The target was a cupin domain-containing protein from Bacillales.

Target sequence: MNFPIEQVFSLSAAIAYRHNQIKSTVLISENNTNIVMYAMDSEESISSESSPNRKMVFVLDGSLNITINQTSYALHIGDSFVIDKNTQHAIEALERCKFVQINYNNKEI

Starting minibinder sequence: EKILEVIAELKKEYAKNGNAEYEDKNYILRIVPIGGEEYIKVQFKSGKSYYFPDAEEVKKFLQ

The predicted pose of the binder on its target:
């Protein structure tokens, strides 16, 4: 995705909700850093996944739960949460929500 | 065993046609791309949907 230079823009406005879907847009993919923005409709859940990289979740709109080892963490607008590498987790929309996932790695995958 | 075979066929259909759906009595399975990864979407007739990274996770979830 190409960002406007020297212009103020809304990141969350660049992705739209879709009925019964999870939409995604790759923001940055360089040098083992991957940043993807998501729009999840209500009642959607990404279940039982893990990553070889650390992942920061940052909420742009709405709210969501992150569940790790049966512990749930509620995130709202402006909240961040870091999931460690190789950690099984689920992301559940508490209401329709938009968030960014920043995957980063201290060494090459 | 049956669910793993269903998902394997669903993935073949998706690779061929760019979309695939399998309807069960209680849910619909689809292959969907999210963030550059392919997920198995399990959509229940109630409207609730779950996205899994692979077929074994779907099997565990549905058993």

All structures and binding outcomes described here were computed, not measured.

The first step combined Q43R and Y51S. The binder's Gln43, on strand 3, grazed target Asn20. Its Tyr51, on strand 4, packed against target Ile22 and Glu44, hydrogen-bonded to that glutamate, and paired backbones with Ser45 and Ser47. The variant's predicted affinity increased greatly, and it became the running best. Ser51 kept the backbone pairing, Arg43 found no lasting partner, and binder Lys41 gained a salt bridge to target Glu44. Removing the ring may have freed the glutamate, though neither mutation was tested alone.

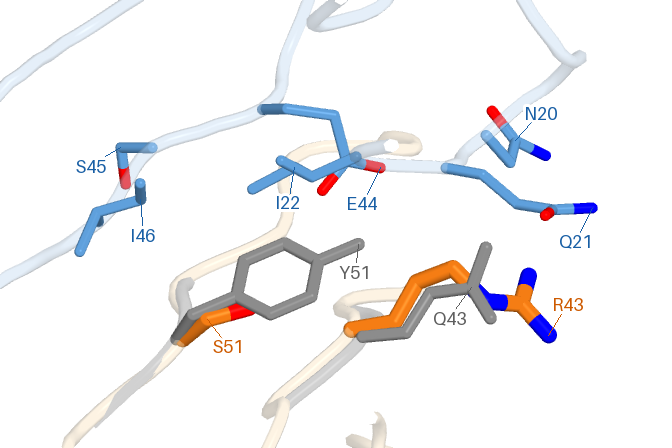
Y51S and Q43R, with old side chains in gray, new ones in orange, and target residues including Asn20, Ile22 and Glu44 in blue. Throughout, dashed lines are the polar contacts of just the one model drawn; some don't hold up in repeat predictions, and the text doesn't count them.

Next came I34R and Y50I. Ile34, on binder strand 2, rested against target Ile22 and Tyr38, while Tyr50 only brushed target Ser45 and Ser47. Should the binder carry both, the prediction ran, its affinity would fall sharply. The new side chains kept the same partners, but binder Phe52 and Pro53 lost some packing. A charge at position 34 may have suited its hydrophobic neighbors poorly.

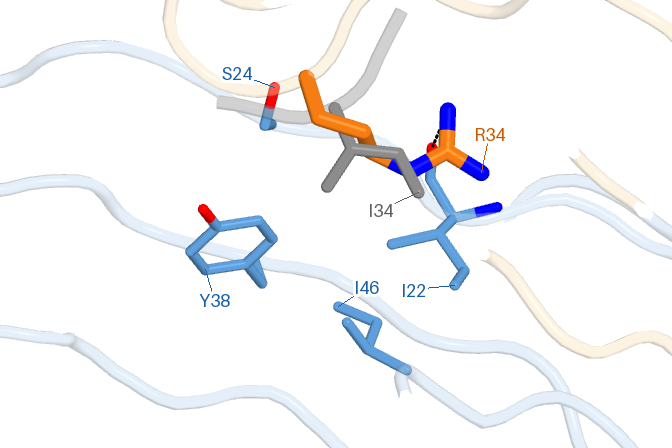
I34R beside target Ile22, Tyr38 and Ile46.

K41N and F52S replaced the lysine that bonded to target Glu44 and the Asn20 backbone, and a phenylalanine lying against target Ser47 and Ser48. If both were made, the binder was expected to bind far worse. Asn41 and Ser52 scarcely reached the target, suggesting that they were too short to replace the salt bridge and the ring's packing.

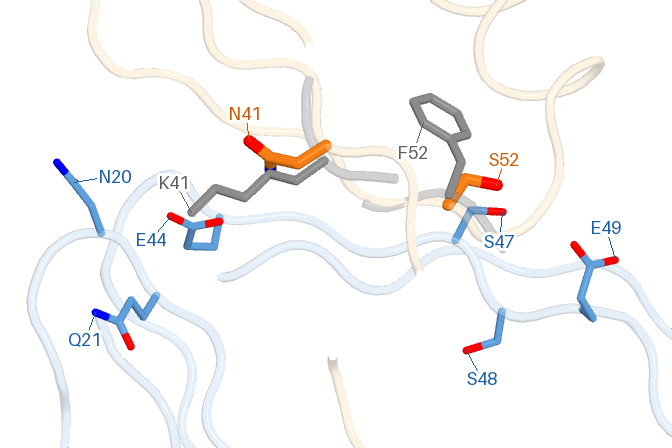
F52S and K41N with target Asn20, Glu44, Ser47 and Ser48.

The following step paired I34W, at the contact with target Ile22 and Tyr38, with E57H. Glu57, on binder helix 2, hydrogen-bonded to target Ser48 and Gln88. Compared with the running best, the pair was predicted to reduce affinity severely. Trp34 reached additional target residues, including Ile91 and Phe99, but His57 lost the glutamate's bonds and binder Gly35 lost its bond to target Ser24. The wider contact apparently could not repay those losses.

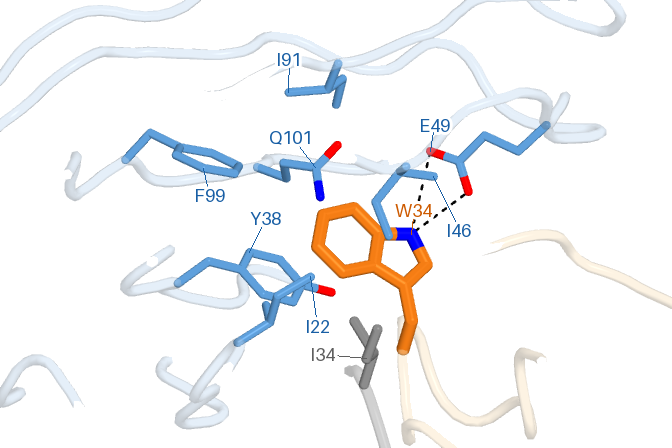
I34W among target Ile22, Tyr38, Ile91 and Phe99.

Y39A and E57D shortened that same glutamate along with Tyr39, a strand 3 residue that packed against target Ile46 and hydrogen-bonded to target Glu49. In predicted binding, the advantage went to the running best. Ala39 made no stable contact, and Asp57 touched target Ser48 without hydrogen bonding. Either loss could have contributed.

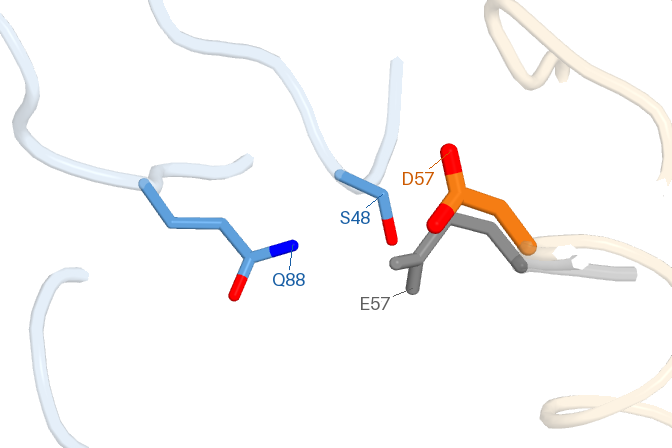
E57D near target Ser48 and Gln88.

K48M changed a strand 4 lysine that formed a salt bridge with target Glu92. The variant's computed affinity decreased. Met48 leaned on target Glu43 instead, and a neutral chain was probably a poor substitute for a positive charge beside these acidic residues.

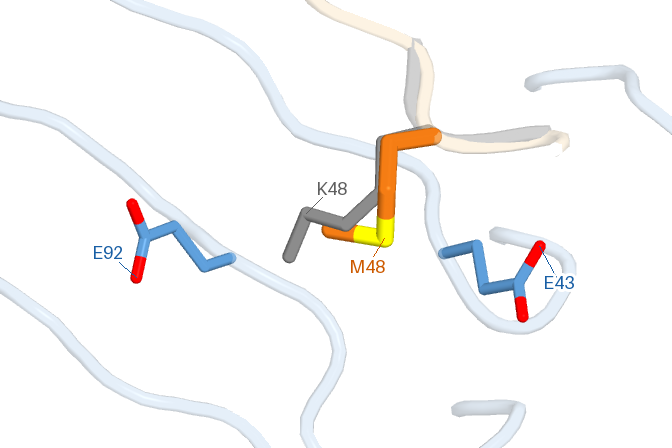
K48M with target Glu43 and Glu92.

G36A and F52M altered a loop glycine that skimmed target Ser24 and the ring lying on target Ser47 and Ser48. With both in the binder, affinity was expected to hold about steady, and the running best stayed. Ala36 had no persistent partner, while Met52 retained the ring's contacts, suggesting that another large hydrophobic side chain could serve there.

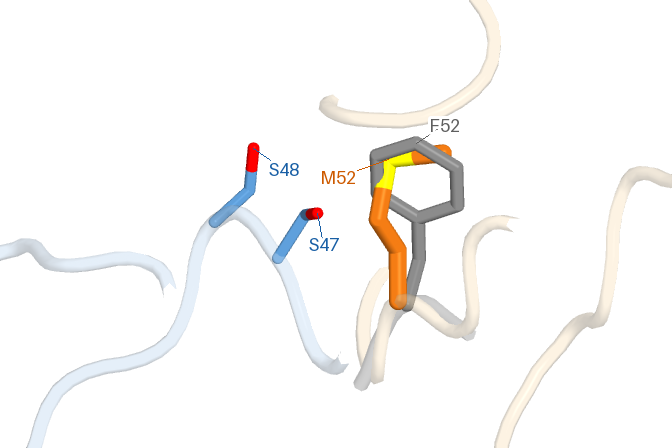
F52M beside target Ser47 and Ser48.

K48R returned to the lysine paired with target Glu92. If this mutation was made, the binder was predicted to bind about equally well, and it was not adopted. Arg48 formed salt bridges with both target Glu43 and Glu92. Set beside the methionine result, this implied that positive charge mattered but an extra bridge added little.

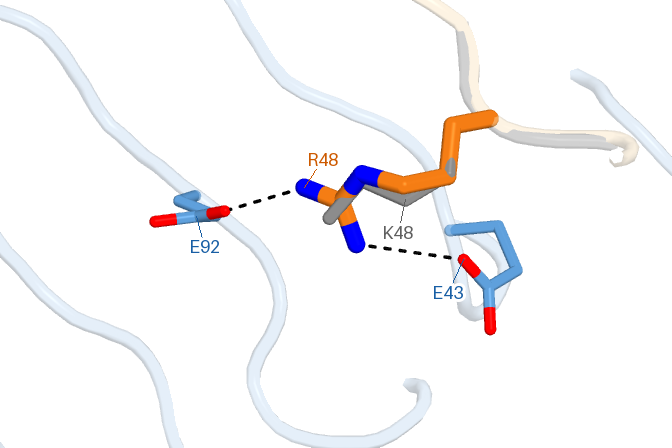
K48R with target Glu43 and Glu92.

S49Y replaced a strand 4 serine whose backbone paired with target Glu43 and Ser45. Relative to the running best, it was predicted to reduce affinity greatly. Tyr49 kept the pairing, packed against target Asn20, Glu43 and Glu44, and hydrogen-bonded to the asparagine. These contacts did not explain the loss, although crowding a bulky ring among polar groups may have been costly.

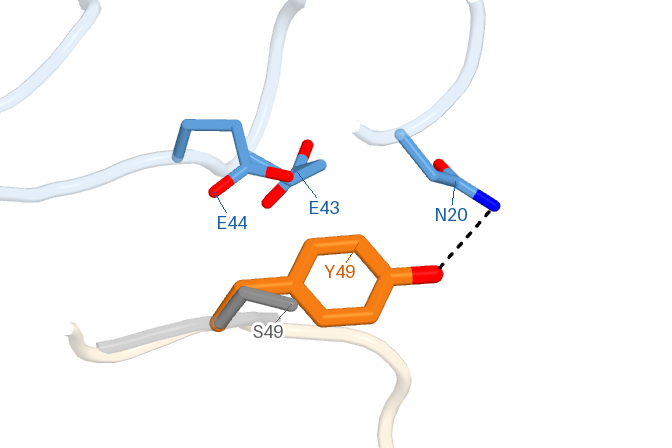
S49Y among target Asn20, Glu43 and Glu44.

E57P exchanged the helix glutamate that bonded to target Ser48 and Gln88. In modelled binding, it roughly tied with the running best, which was retained. Pro57 still rested on target Ser48 but made neither hydrogen bond. Those bonds therefore seemed dispensable, casting suspicion on I34W and Y39A in the earlier pairs.

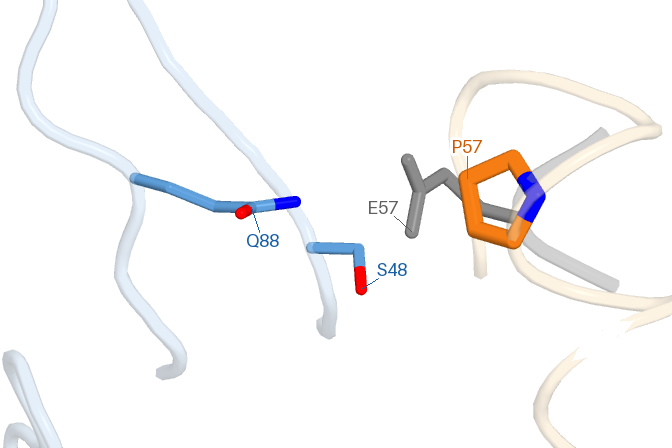
E57P near target Ser48 and Gln88.

I34S and Y39K changed the isoleucine on target Ile22 and Tyr38 and the tyrosine contacting target Ile46 and Glu49. The variant's predicted affinity decreased steeply. Ser34 made only glancing contact, while Lys39 formed a salt bridge with target Glu49. The new charge pair apparently could not make up for the lost packing.

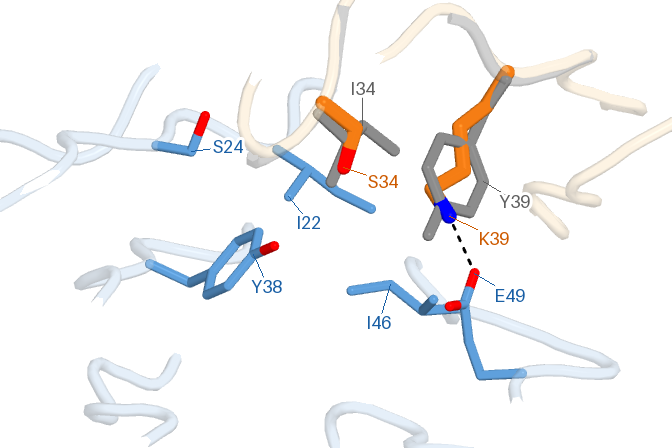
I34S and Y39K with target Ile22, Tyr38, Ile46 and Glu49.

Another step joined K41L with P53D. Binder Lys41 bonded to target Asn20 and Glu44, and Pro53, in the loop after strand 4, sat against target Ser48 and Glu49. Should the binder carry both, its affinity was forecast to fall a long way. The variant could not be placed reliably on the target, so its contacts were unknown. Losing a positive charge and adding a negative one plausibly worked against this acidic surface.

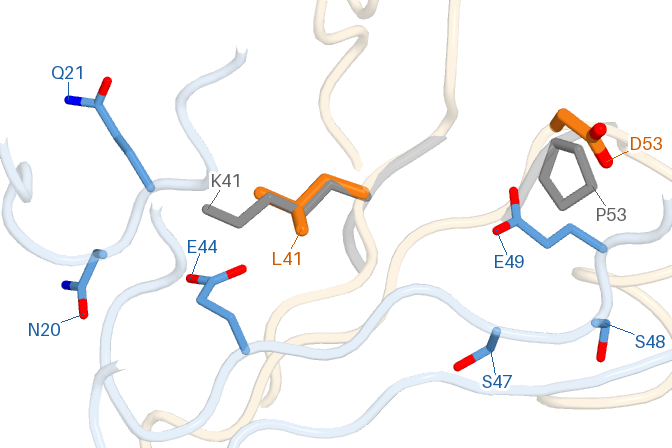
P53D and K41L laid onto the earlier design's pose, near target Asn20, Glu44, Ser48 and Glu49.

G35T added a side chain to the loop glycine whose backbone bonded to target Ser24. With this mutation made, the binder was expected to bind about as well as before, and the running best stood. Thr35 kept that bond, added others to target Ser24 and Tyr38, and touched target Val36. Binder Ile34, Tyr39 and Pro53 each lost some packing, perhaps cancelling the gains.

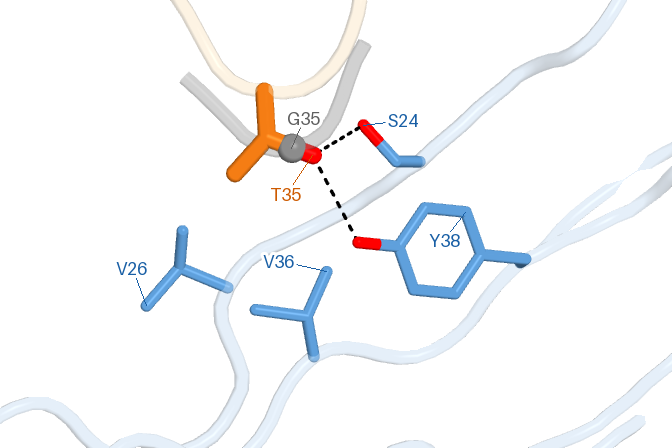
G35T beside target Ser24, Val36 and Tyr38.

F52T replaced the phenylalanine covering target Ser47 and Ser48. Compared with the running best, it was predicted to weaken binding substantially. Thr52 hydrogen-bonded to the backbone of target Ser47 but gave up the packing. Together with the serine and methionine variants, this suggested that the position needed nonpolar bulk.

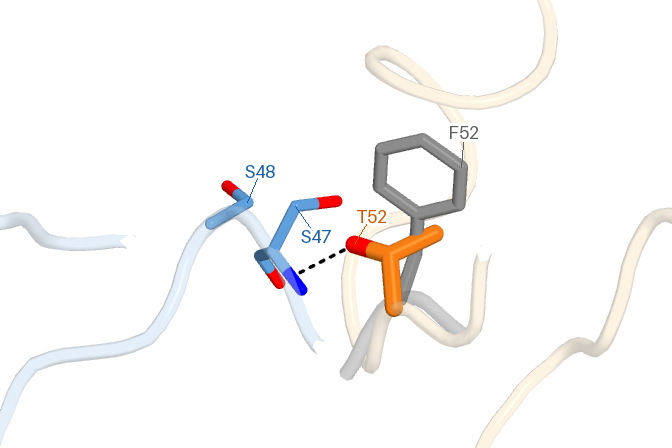
F52T beside target Ser47 and Ser48.

Y39V and G47Y changed the tyrosine touching target Ile46 and Glu49 and a strand 4 glycine just within reach of target Glu43. In computed binding, the running best held a large advantage. No dependable bound arrangement emerged, leaving the cause uncertain. Every variant lacking binder Tyr39 had fared worse, though each also carried a second mutation.

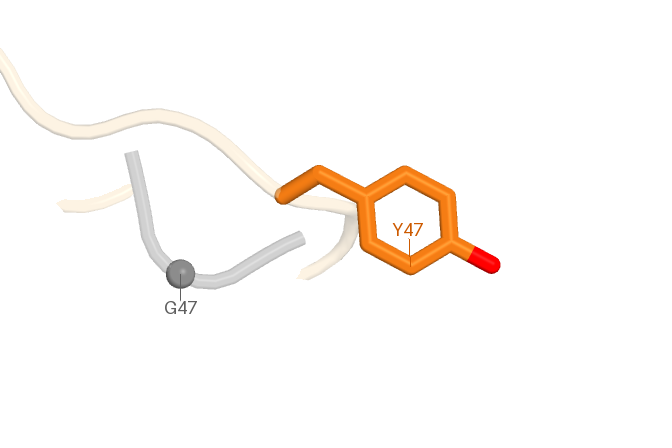
G47Y laid onto the earlier design's pose, with no target residue close enough to be drawn.

P53D was then combined with E57R, replacing the proline against target Ser48 and Glu49 and the glutamate bonded to target Ser48 and Gln88. The variant's modelled affinity decreased. Both new residues hydrogen-bonded to the target backbone, but Asp53 brought its negative charge close to target Glu49, which lost its bond to binder Tyr39. Repulsion was a likely contributor.

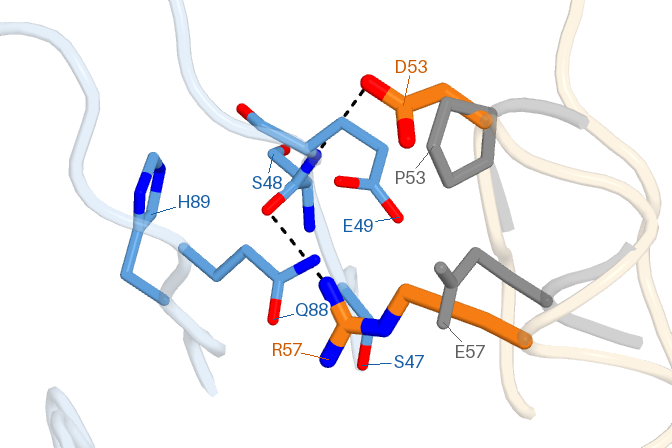
P53D and E57R with target Ser47, Ser48, Glu49 and Gln88.

K48Q and P53I changed the lysine bridging to target Glu92 and the same loop proline on target Ser48 and Glu49. Should the binder carry these, its affinity was expected to fall. Gln48 only grazed target Glu43, and Ile53 hardly met target Glu49. The result again fit a need for positive charge at position 48, although the proline's packing may also have mattered.

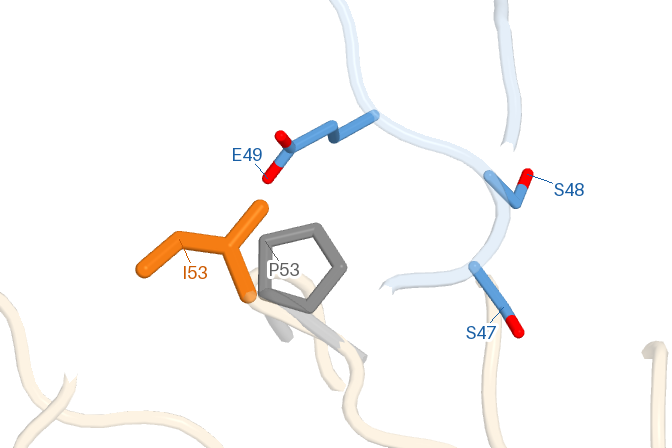
P53I near target Ser47, Ser48 and Glu49.

S49A removed the hydroxyl from the serine whose backbone paired with target Glu43 and Ser45. If this was done, the binder was predicted to bind better, and the variant became the running best. Ala49 preserved the pairing, while binder Arg43 now engaged target Asn20 and formed a salt bridge with target Glu44. A small nonpolar neighbor may have let the arginine settle, though the same contacts had also appeared in poorer variants.

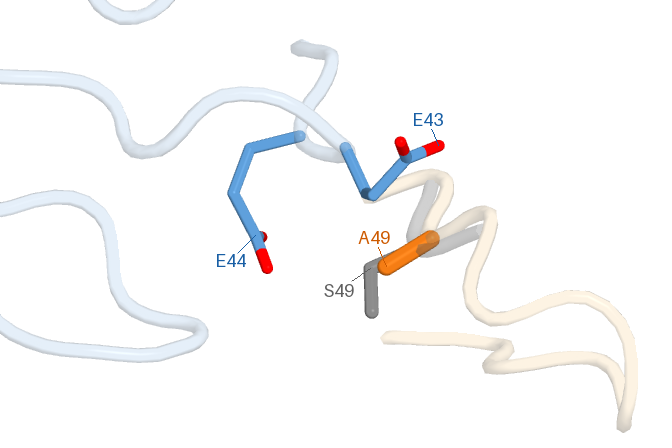
S49A beside target Glu43 and Glu44.

E9R and G35A changed a helix 1 glutamate with no regular target contact and the loop glycine bonded to target Ser24. Compared with the running best, the pair was predicted to enhance affinity, and both were kept. Ala35 retained the backbone bond and packed against target Tyr38, while Arg9 found no steady partner. The methyl group may have helped, as may a more positive overall charge, but the step did not separate them.

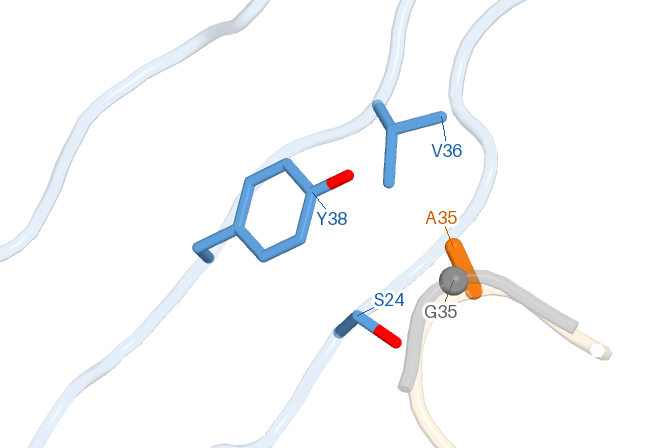
G35A beside target Ser24, Val36 and Tyr38.

The best design overall carried E9R, G35A, Q43R, S49A and Y51S. It was predicted to bind far better than the starting design, with a confidently modelled interface.

Final sequence: EKILEVIARLKKEYAKNGNAEYEDKNYILRIVPIAGEEYIKVRFKSGKAYSFPDAEEVKKFLQ

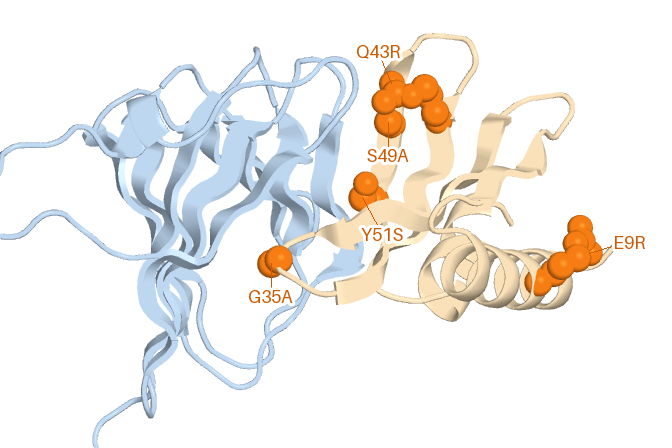
The whole final complex, with the target in pale blue, the binder in pale orange and the side chains that differ from the start as orange spheres.

The predictions favored a binder whose strand 4 paired backbones with target Glu43, Ser45 and Ser47, using small residues at binder positions 49 and 51. Around that pairing they favored positive charges: binder Lys41 and Arg43 toward target Asn20 and Glu44, and lysine or arginine at 48 toward target Glu92. The preferred packing came from binder Ile34 and Ala35 against target Tyr38, Tyr39 against target Glu49, and a large hydrophobic residue at 52, followed by Pro53, over target Ser47 and Ser48. Binder position 57 tolerated losing its hydrogen bonds when it held proline.

The predictions disfavored a bulky ring at binder position 49, a neutral residue at 48 and a small polar one at 52. On the less certain evidence of paired mutations, they also disfavored an acid at 53 and the replacements tried for Ile34, Tyr39 and Lys41. Extra contacts alone were a poor guide to predicted affinity, which seemed to depend more on each side chain's size and charge suiting its surroundings.